The site on this ABM domain-containing protein from Glomerellales poses a problem of mixed chemistry. Its helices and strands present leucine, valine and isoleucine side chains alongside lysine, glutamate and asparagine, so a binder has to cover hydrocarbon without leaving polar groups stranded. The binder here is a nanobody, numbered sequentially along its chain rather than by an antibody scheme. All structures, and all verdicts on whether binding rises, falls or holds, come from computation rather than measurement.

Target sequence: MGTDQIDLVAIITPKKGQTERFLSLFAACAAHAEKSEPGTLRYRIHRGKRDETSGAEELVVCETYENAAALQTHLAGAHVKAMVGEIEAGTLTENVKVIHVTPGAGYERARF

Starting nanobody: QVQLVESGGGLVQAEGSLRLSCLVSGDISLFSEWGWYRQAPGKQREFVARIFLDLLKVYADSVRGRFTISKDNSKKTLYLQMGSLQPEDTAVYYCRLEGRGTYWGQGTQVTVSS

The two are predicted to dock like this:
């Protein structure tokens, strides 16, 4: 029953000084997805704590798509392509890792 | 089972070009990241290029603008087009797939003569 779902975790290390720009580009993607992509079921970014020694900051993105078609619709969006273009140009991020995840173990407590 | 076989390496003069291929056997839907790494003699293996989700390409700074990663899902093949090759690019090149596991090829030698 949810075997078509695609769950991704992305770990982003922004280039120095680029964290707020990354968040701004992501926010545009998220706003479009929330309004226009019903198959994008989760699209959230979290800021990791800044490393006090290095000053490095990591961002963690959690994405869920109802199926492959929904993911392709998301990837085709103009805001996503713009963000991806800056990543590819090497101006926005020091590193990007994307992990396809499936349930391993643990629980999530329900909220009333 | 998933197996990765690289090909296309060889000896090439500086400023030359090579195209590496990595043929994947098995179910490619298991993988969200396809990439190339290299290891020069006496050095640690280093990242060269990777592609996520058929779209997002990331390059090491040392090869950006000279190398292009791509893939053809119908042929289950990952490519690395290498241009403007320099002696410092001499290494064994490995393909790597990541998803519901990590898989490495056995490598292909690229030697760039001055």
């Amino acid at each position: 029953m949810g075997t078509d779902q695609i769950d991704l975790v992305a770990i982003i290390t922004p280039k120095k000084g680029q964290t707020e720009r990354f968040l701004s580009l992501f926010a545009a993607c998220a706003a479009h997805a929330e309004k226009s992509e019903p198959g994008t079921l989760r699209y959230r970014i979290h800021r990791g704590k800044r490393d006090e020694t290095s000053g490095a900051e990591e961002l963690v993105v959690c994405e869920t798509y109802e199926n492959a078609a929904a993911l392709q619709t998301h990837l085709a969006g103009a805001h996503v392509k713009a963000m991806v273009g800056e990543i590819e140009a090497g101006t926005l991020t020091e590193n990007v890792k994307v992990i396809h995840v499936t349930p391993g173990a643990g629980y999530e407590r329900a909220r009333f | 089972q998933v197996q990765l076989v690289e090909s296309g390496g060889g000896l090439v003069q500086a400023e030359g070009s090579l195209r590496l291929s990595c043929l994947v056997s098995g179910d490619i839907s298991l993988f969200s990241e396809w990439g190339w790494y290299r290891q020069a003699p006496g050095k640690q293996r280093e990242f060269v290029a990777r592609i996520f989700l058929d779209l997002l390409k990331v390059y090491a700074d040392s090869v950006r603008g000279r190398f292009t990663i791509s893939k053809d899902n119908s042929k289950k093949t990952l490519y690395l087009q290498m241009g403007s090759l320099q002696p410092e690019d001499t290494a064994v090149y490995y393909c790597r797939l990541e998803g519901r596991g990590t898989y490495w090829g056995q490598g292909t030698q690229v030697t760039v003569s001055s």

In the starting model, CDR2 supplies most of the interface. Its Phe52 and Leu53 rest on the target's strands, its Leu55, Leu56 and Lys57 rest on the helices, and its Arg50 hydrogen bonds to target Asn95 and the Val96 backbone. This design is the first lead, and each variant is built on whichever lead is current.

Think of L53R, in CDR2, as a predicted downgrade to binding. Binder Leu53 sits against target Leu8 and Val98, whereas the arginine variant yields no reliable model of the complex. A charged group is probably a poor match for this hydrocarbon patch. Leucine stays.

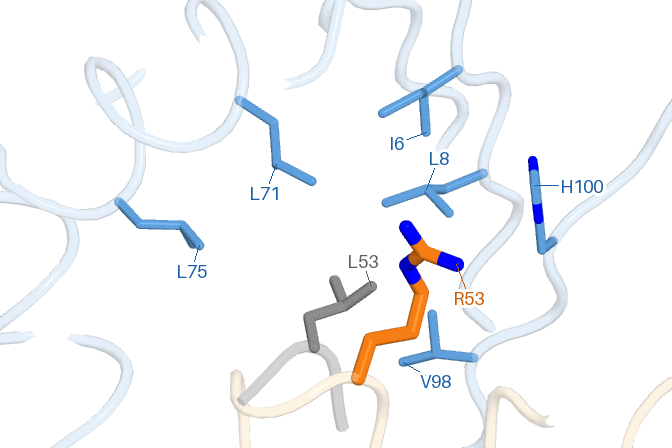
L53R beside target Leu8, Leu75 and Val98, with the old side chain gray, the new one orange and target residues blue. Each close-up shows one of several predicted models, with close polar atoms joined by dashes; some don't hold up in repeat predictions, and the text doesn't count them.

Should L55I be made in CDR2, recognition of the target is predicted to improve greatly. Both isomers lean on target Leu75, but with isoleucine, binder Leu53 also reaches Leu75 and binder Tyr59 meets target Glu88. Branching closer to the backbone may settle the loop into a better fit. This variant becomes the current lead.

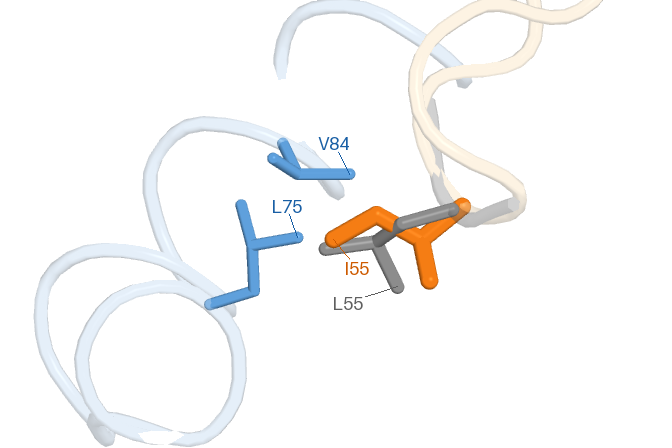
L55I with target Leu75 and Val84.

Relative to the current lead, L30I, F52L and L56I together make the modelled interaction weaker. Binder position 30, in CDR1, makes no lasting contact either way, and Ile56 keeps target Val84 and Ile87. Leu52 holds target Val96 and Val98 but lets go of Lys97, which also loses its salt bridges to binder Glu33 and Glu98. The missing ring is a plausible cause, though it is not isolated here. The lead stands.

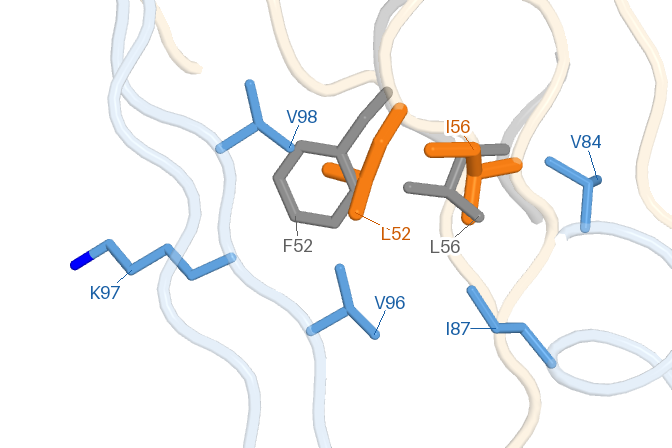
F52L and L56I with target Val84, Ile87, Val96, Lys97 and Val98.

Computationally, the binder carrying L30I alone binds comparably to the current lead. Neither side chain stays in touch with the target, so exchanging these similar hydrocarbons probably matters little. The replacement is not kept.

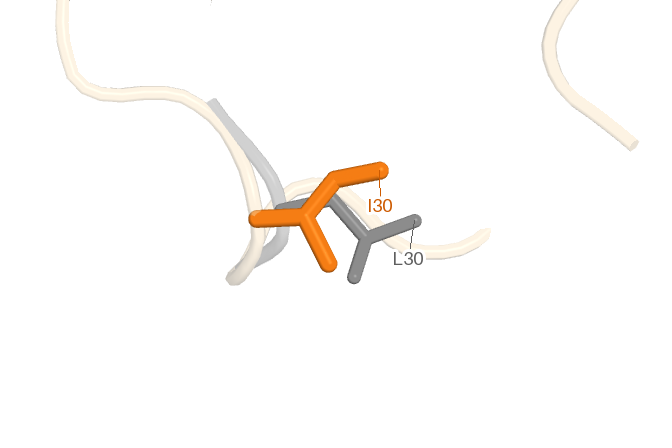
L30I, with no target residue near enough to be drawn.

Think of F52L, L56I and V58L together as a large downgrade to predicted binding. Binder Leu58 settles on target Ile87, which valine only grazed, but Ile56 retains just Val84 and Leu52 just Val96. The salt bridge from binder Glu33 to target Lys97 also disappears. The new packing apparently cannot make up for thinner coverage of the strand, and the set is dropped.

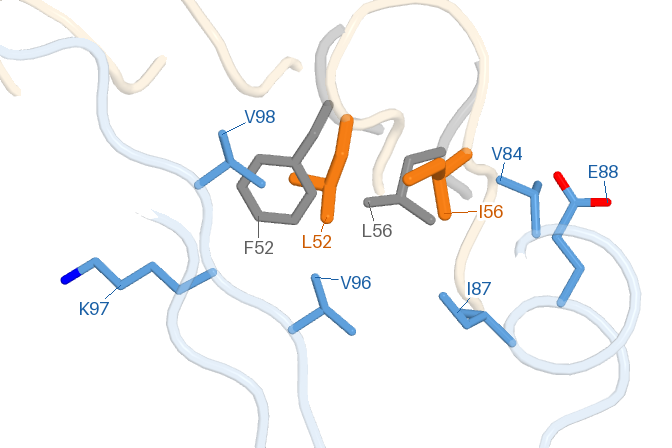
L56I and F52L with target Val84, Ile87 and Val96 to Val98.

Should L30I, F52L and V58L be combined, predicted recognition deteriorates sharply. Binder Ile30 only brushes target His100, and Leu58, like valine before it, skims Ile87 and Val96. Leu52 again keeps only target Val96, and binder Glu33 again parts from Lys97. The recurring pattern casts suspicion on F52L, and the lead is unchanged.

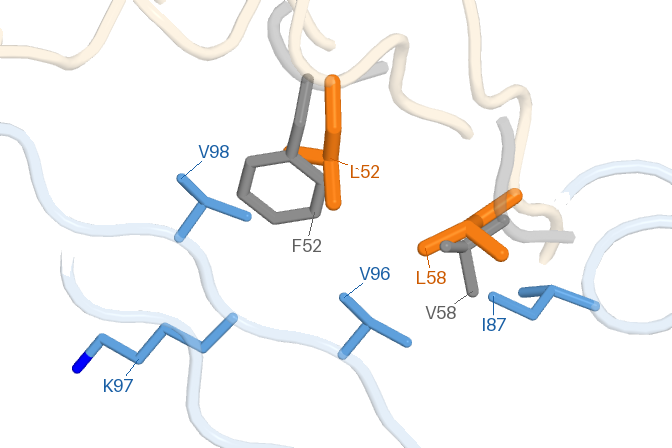
F52L and V58L with target Ile87 and Val96 to Val98.

Relative to the current lead, F52V makes the computed interaction much weaker. Binder Phe52 spans target Val96, Lys97 and Val98, while valine reaches only Val98. The nanobody shifts on the target and the Glu33 salt bridge is lost. This lone replacement suggests that a broad ring helps hold the strand in position. Phenylalanine stays.

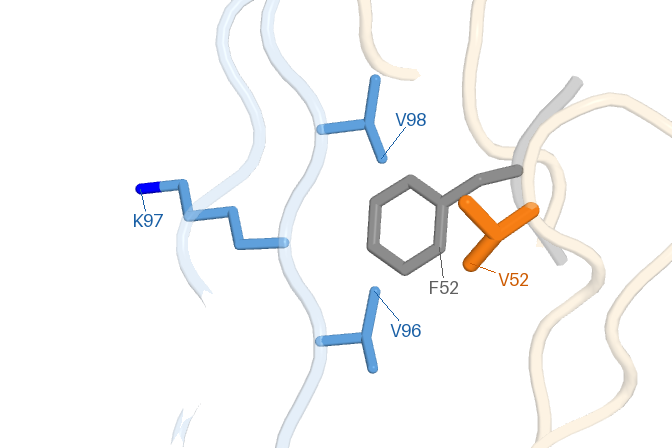
F52V with target Val96, Lys97 and Val98.

Computationally, the binder carrying L30I, S32D and T102V binds far less well than the current lead. In CDR1, Asp32 touches target His100 just as serine did, while Ile30 and CDR3 Val102 make no lasting contact. Elsewhere, binder Leu53, Leu56 and Tyr59 lose their hold on target Leu75, Val84 and Glu88, respectively. The contacts at the replaced positions do not explain this loosening. None is kept.

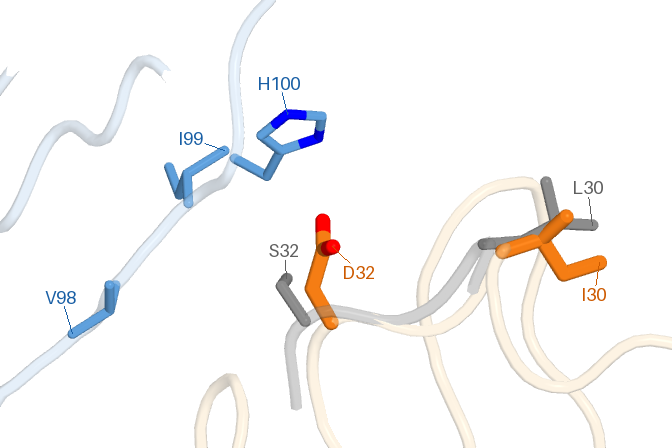
S32D and L30I with target Val98, Ile99 and His100.

Think of F52L, L56I and T102V as a joint downgrade to modelled binding. Binder Ile56 preserves the packing on target Val84 and Ile87, and Val102 stays out of contact, but Leu52 again misses target Lys97. Binder Asp61 gains a salt bridge to target Lys15, perhaps offset by approaching the similarly charged Glu94. The lead stands.

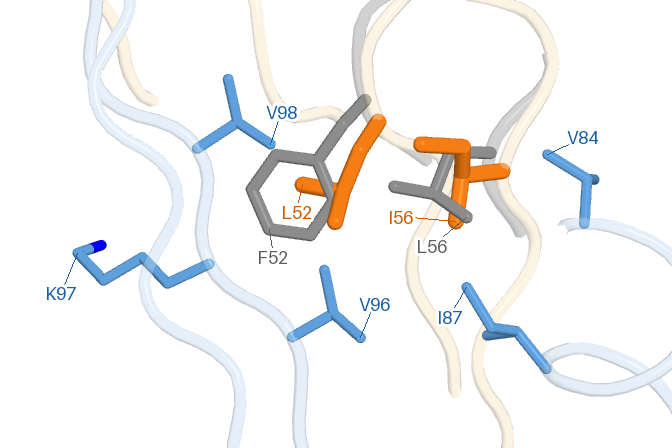
F52L and L56I with target Val84, Ile87 and Val96 to Val98.

Should E33D be made in CDR1, recognition is expected to deteriorate greatly. Binder Glu33 forms a salt bridge with target Lys97, while aspartate has no persistent partner. The charge is the same, but the side chain is one methylene shorter, so reach is the likely problem. Binder Ser32 and Leu53 also slip from target His100 and Leu75. Glutamate stays.

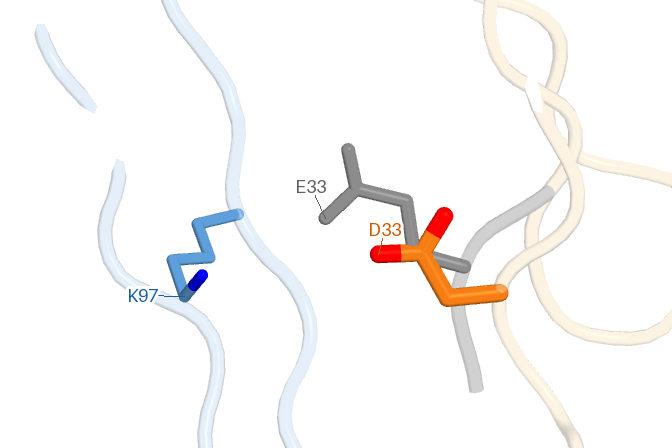
E33D with target Lys97.

Relative to the current lead, L30I, E33D and V58L make the predicted interaction much weaker. No dependable arrangement of the complex emerges, so the new contacts cannot be read. Shortening binder Glu33, the partner of target Lys97, is costly alone and may account for this too. The set is dropped.

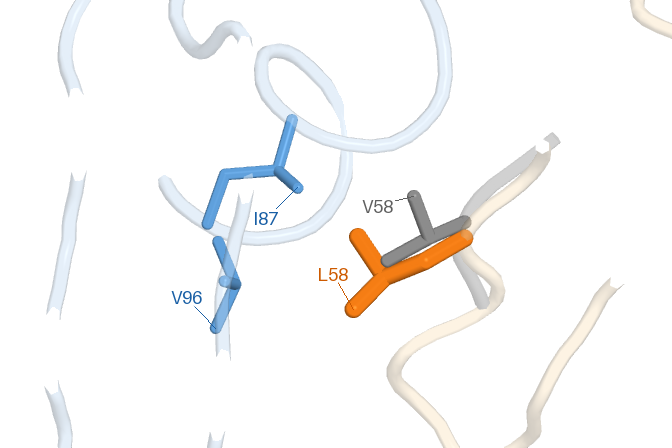
V58L with target Ile87 and Val96.

Computationally, the binder carrying L56I alone binds about as well as the current lead. Isoleucine keeps target Val84 and gives up Ile87, suggesting that this helix accepts either isomer. With L30I also neutral alone, F52L looks the likeliest source of the loss when those three were combined. The lead is unchanged.

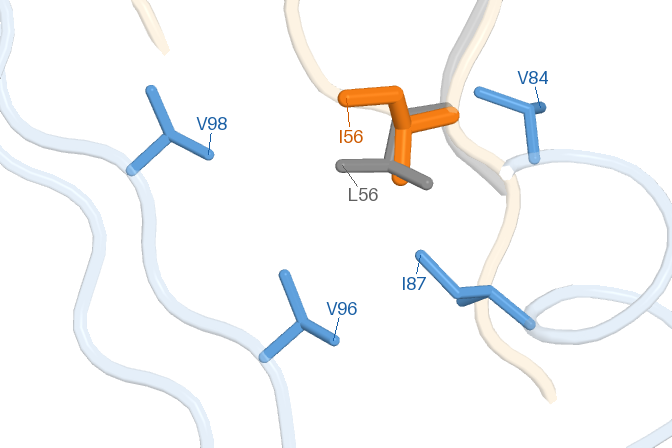
L56I with target Val84, Ile87, Val96 and Val98.

Think of S32D, F52Y and G99N together as an upgrade to predicted binding. Binder Tyr52 keeps a ring on target Lys97 and Val98, though not Val96. Asp32 leaves target His100, and position 99 in CDR3 remains out of contact. Binder Phe31 now nestles against target Ile6, Leu8 and Leu71, which may outweigh Leu53 leaving Leu8 and Val98 and binder Glu98 losing its salt bridge. No single replacement can take the credit, and all three enter the new lead.

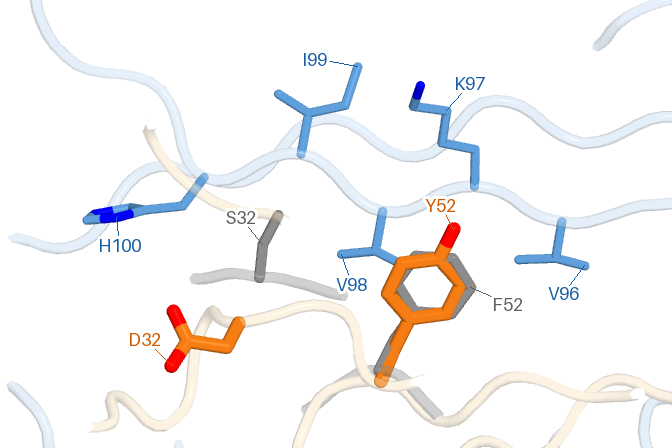
F52Y and S32D with the target stretch from Val96 to His100.

Should F31L, R50W and Y59L be made together, computed recognition deteriorates severely. Binder Leu31 keeps target Ile6 and His100 but not Leu8 or Leu71. Trp50 lacks arginine's hydrogen bond to target Asn95, and Leu59 scarcely reaches Glu88, where tyrosine rested. Each loss could contribute, and the set is dropped.

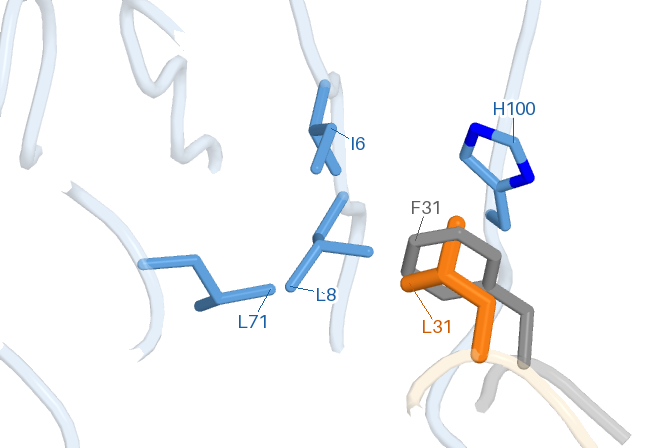
F31L with target Ile6, Leu8, Leu71 and His100.

Relative to the current lead, F31R, I55F and L56F make the modelled interaction far weaker. No convincing complex is obtained. Arginine would bring charge to the largely nonpolar patch beneath binder Phe31, and the new rings might crowd target Leu75, Val84 and Ile87, but these explanations cannot be separated. The lead stands.

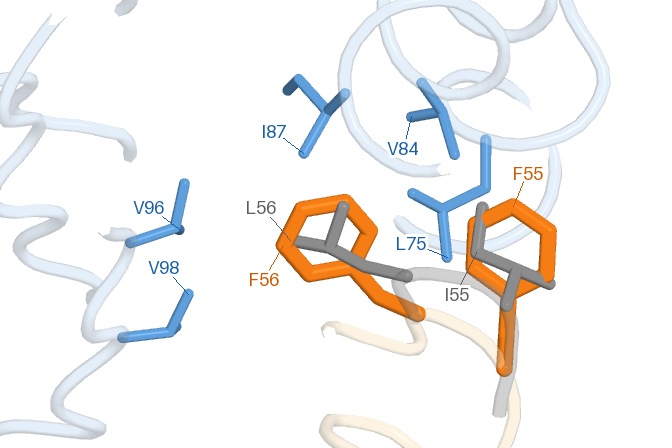
L56F and I55F with target Leu75, Val84 and Ile87.

Computationally, the binder carrying Y52W, L56M and Y59H compares very unfavorably with the current lead. Binder Trp52 adds target Val96 to tyrosine's contacts, but Met56 trades Val84 for Val96, and His59 leaves Glu88. Framework Arg64 also loses its hydrogen bond to the target's Glu88 backbone. Wider strand coverage seems not to compensate for a looser grip on the helix. None is kept.

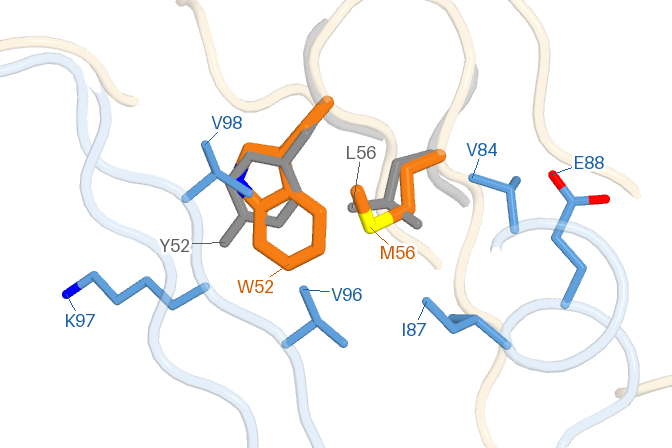
L56M and Y52W with target Val84, Ile87, Glu88 and Val96 to Val98.

Think of L30I, L56I and V58L together as an upgrade to computed binding. Binder Ile30 stays marginal, near target Gln72 and Leu75, and Ile56 keeps Val84 while releasing Ile87. Leu58 presses on target Val96, which valine only brushed, and binder Leu53 regains Leu8 and Val98. Leu58 may fill space that Tyr52 left open, though its effect is not isolated. These replacements all appeared in weaker variants earlier, so context seems to matter. This variant becomes the current lead.

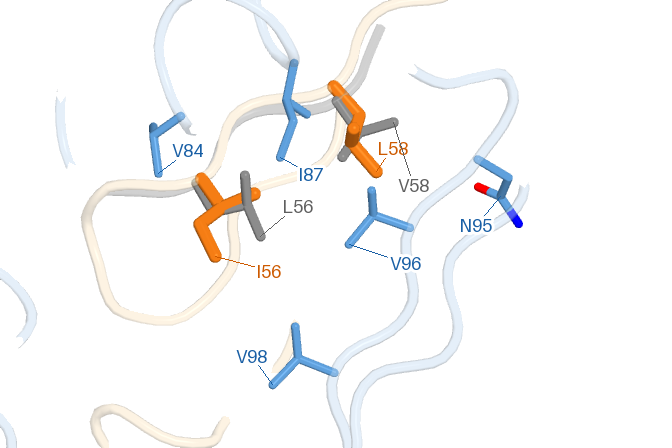
L56I and V58L with target Val84, Ile87, Asn95, Val96 and Val98.

Should F31L, Y52R and Y59F be combined, predicted recognition falls steeply. The variant gives no trustworthy complex to inspect. It removes the binder's rings from the target's Leu8 patch and from Lys97, puts a positive charge near that lysine, and strips the hydroxyl from the ring beside target Glu88. Any of these could contribute, and the lead stands.

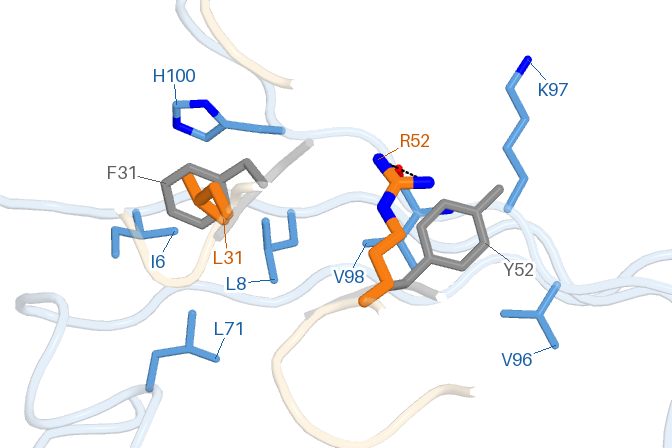
F31L and Y52R with target Ile6, Leu8, Leu71, Lys97 and Val98.

The best design overall carries L30I, S32D, F52Y, L55I, L56I, V58L and G99N. It is predicted to bind far better than the starting nanobody, and its interface is modelled with confidence.

Final nanobody: QVQLVESGGGLVQAEGSLRLSCLVSGDISIFDEWGWYRQAPGKQREFVARIYLDIIKLYADSVRGRFTISKDNSKKTLYLQMGSLQPEDTAVYYCRLENRGTYWGQGTQVTVSS

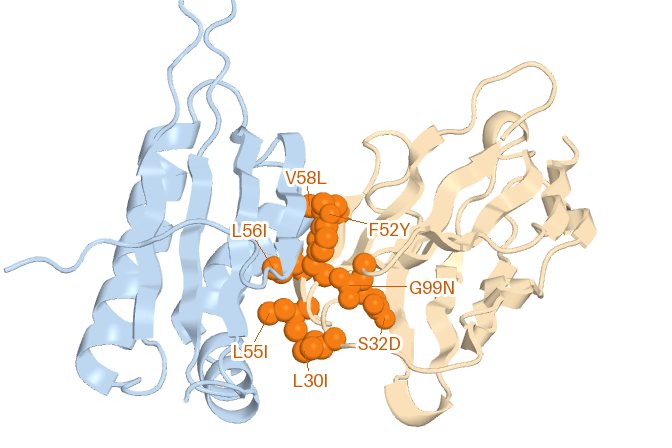
The whole final complex, with the target pale blue, the binder pale orange and side chains that differ from the start as orange spheres.

Against this target, the predictions favor aromatic rings on the strands and compact hydrocarbons around the helices. Binder position 52 suits phenylalanine or tyrosine over target Lys97 and Val98, and binder Phe31 covers target Ile6, Leu8, Leu71 and His100. Binder Leu53 links target Leu8 and Val98 with Leu75, where isoleucine at binder position 55 gives the clearest gain from a single replacement. Position 56 takes leucine or isoleucine against target Val84, and leucine at 58 fits target Val96 in the Tyr52 background.

Around that core, the predictions favor the full reach of binder Glu33 to target Lys97. The best model also retains binder Arg50 bonded to target Asn95 and the Val96 backbone, Lys57 and Tyr59 against target Glu88, and Arg64 on the Glu88 backbone, Ala89 and Gly90. The changes to avoid are arginine at binder position 53, a small aliphatic side chain at 52 and a shorter acid at 33. Replacing Phe31, Arg50 or Tyr59, or putting rings at 55 and 56, is also disfavored, though that evidence comes only from combined replacements.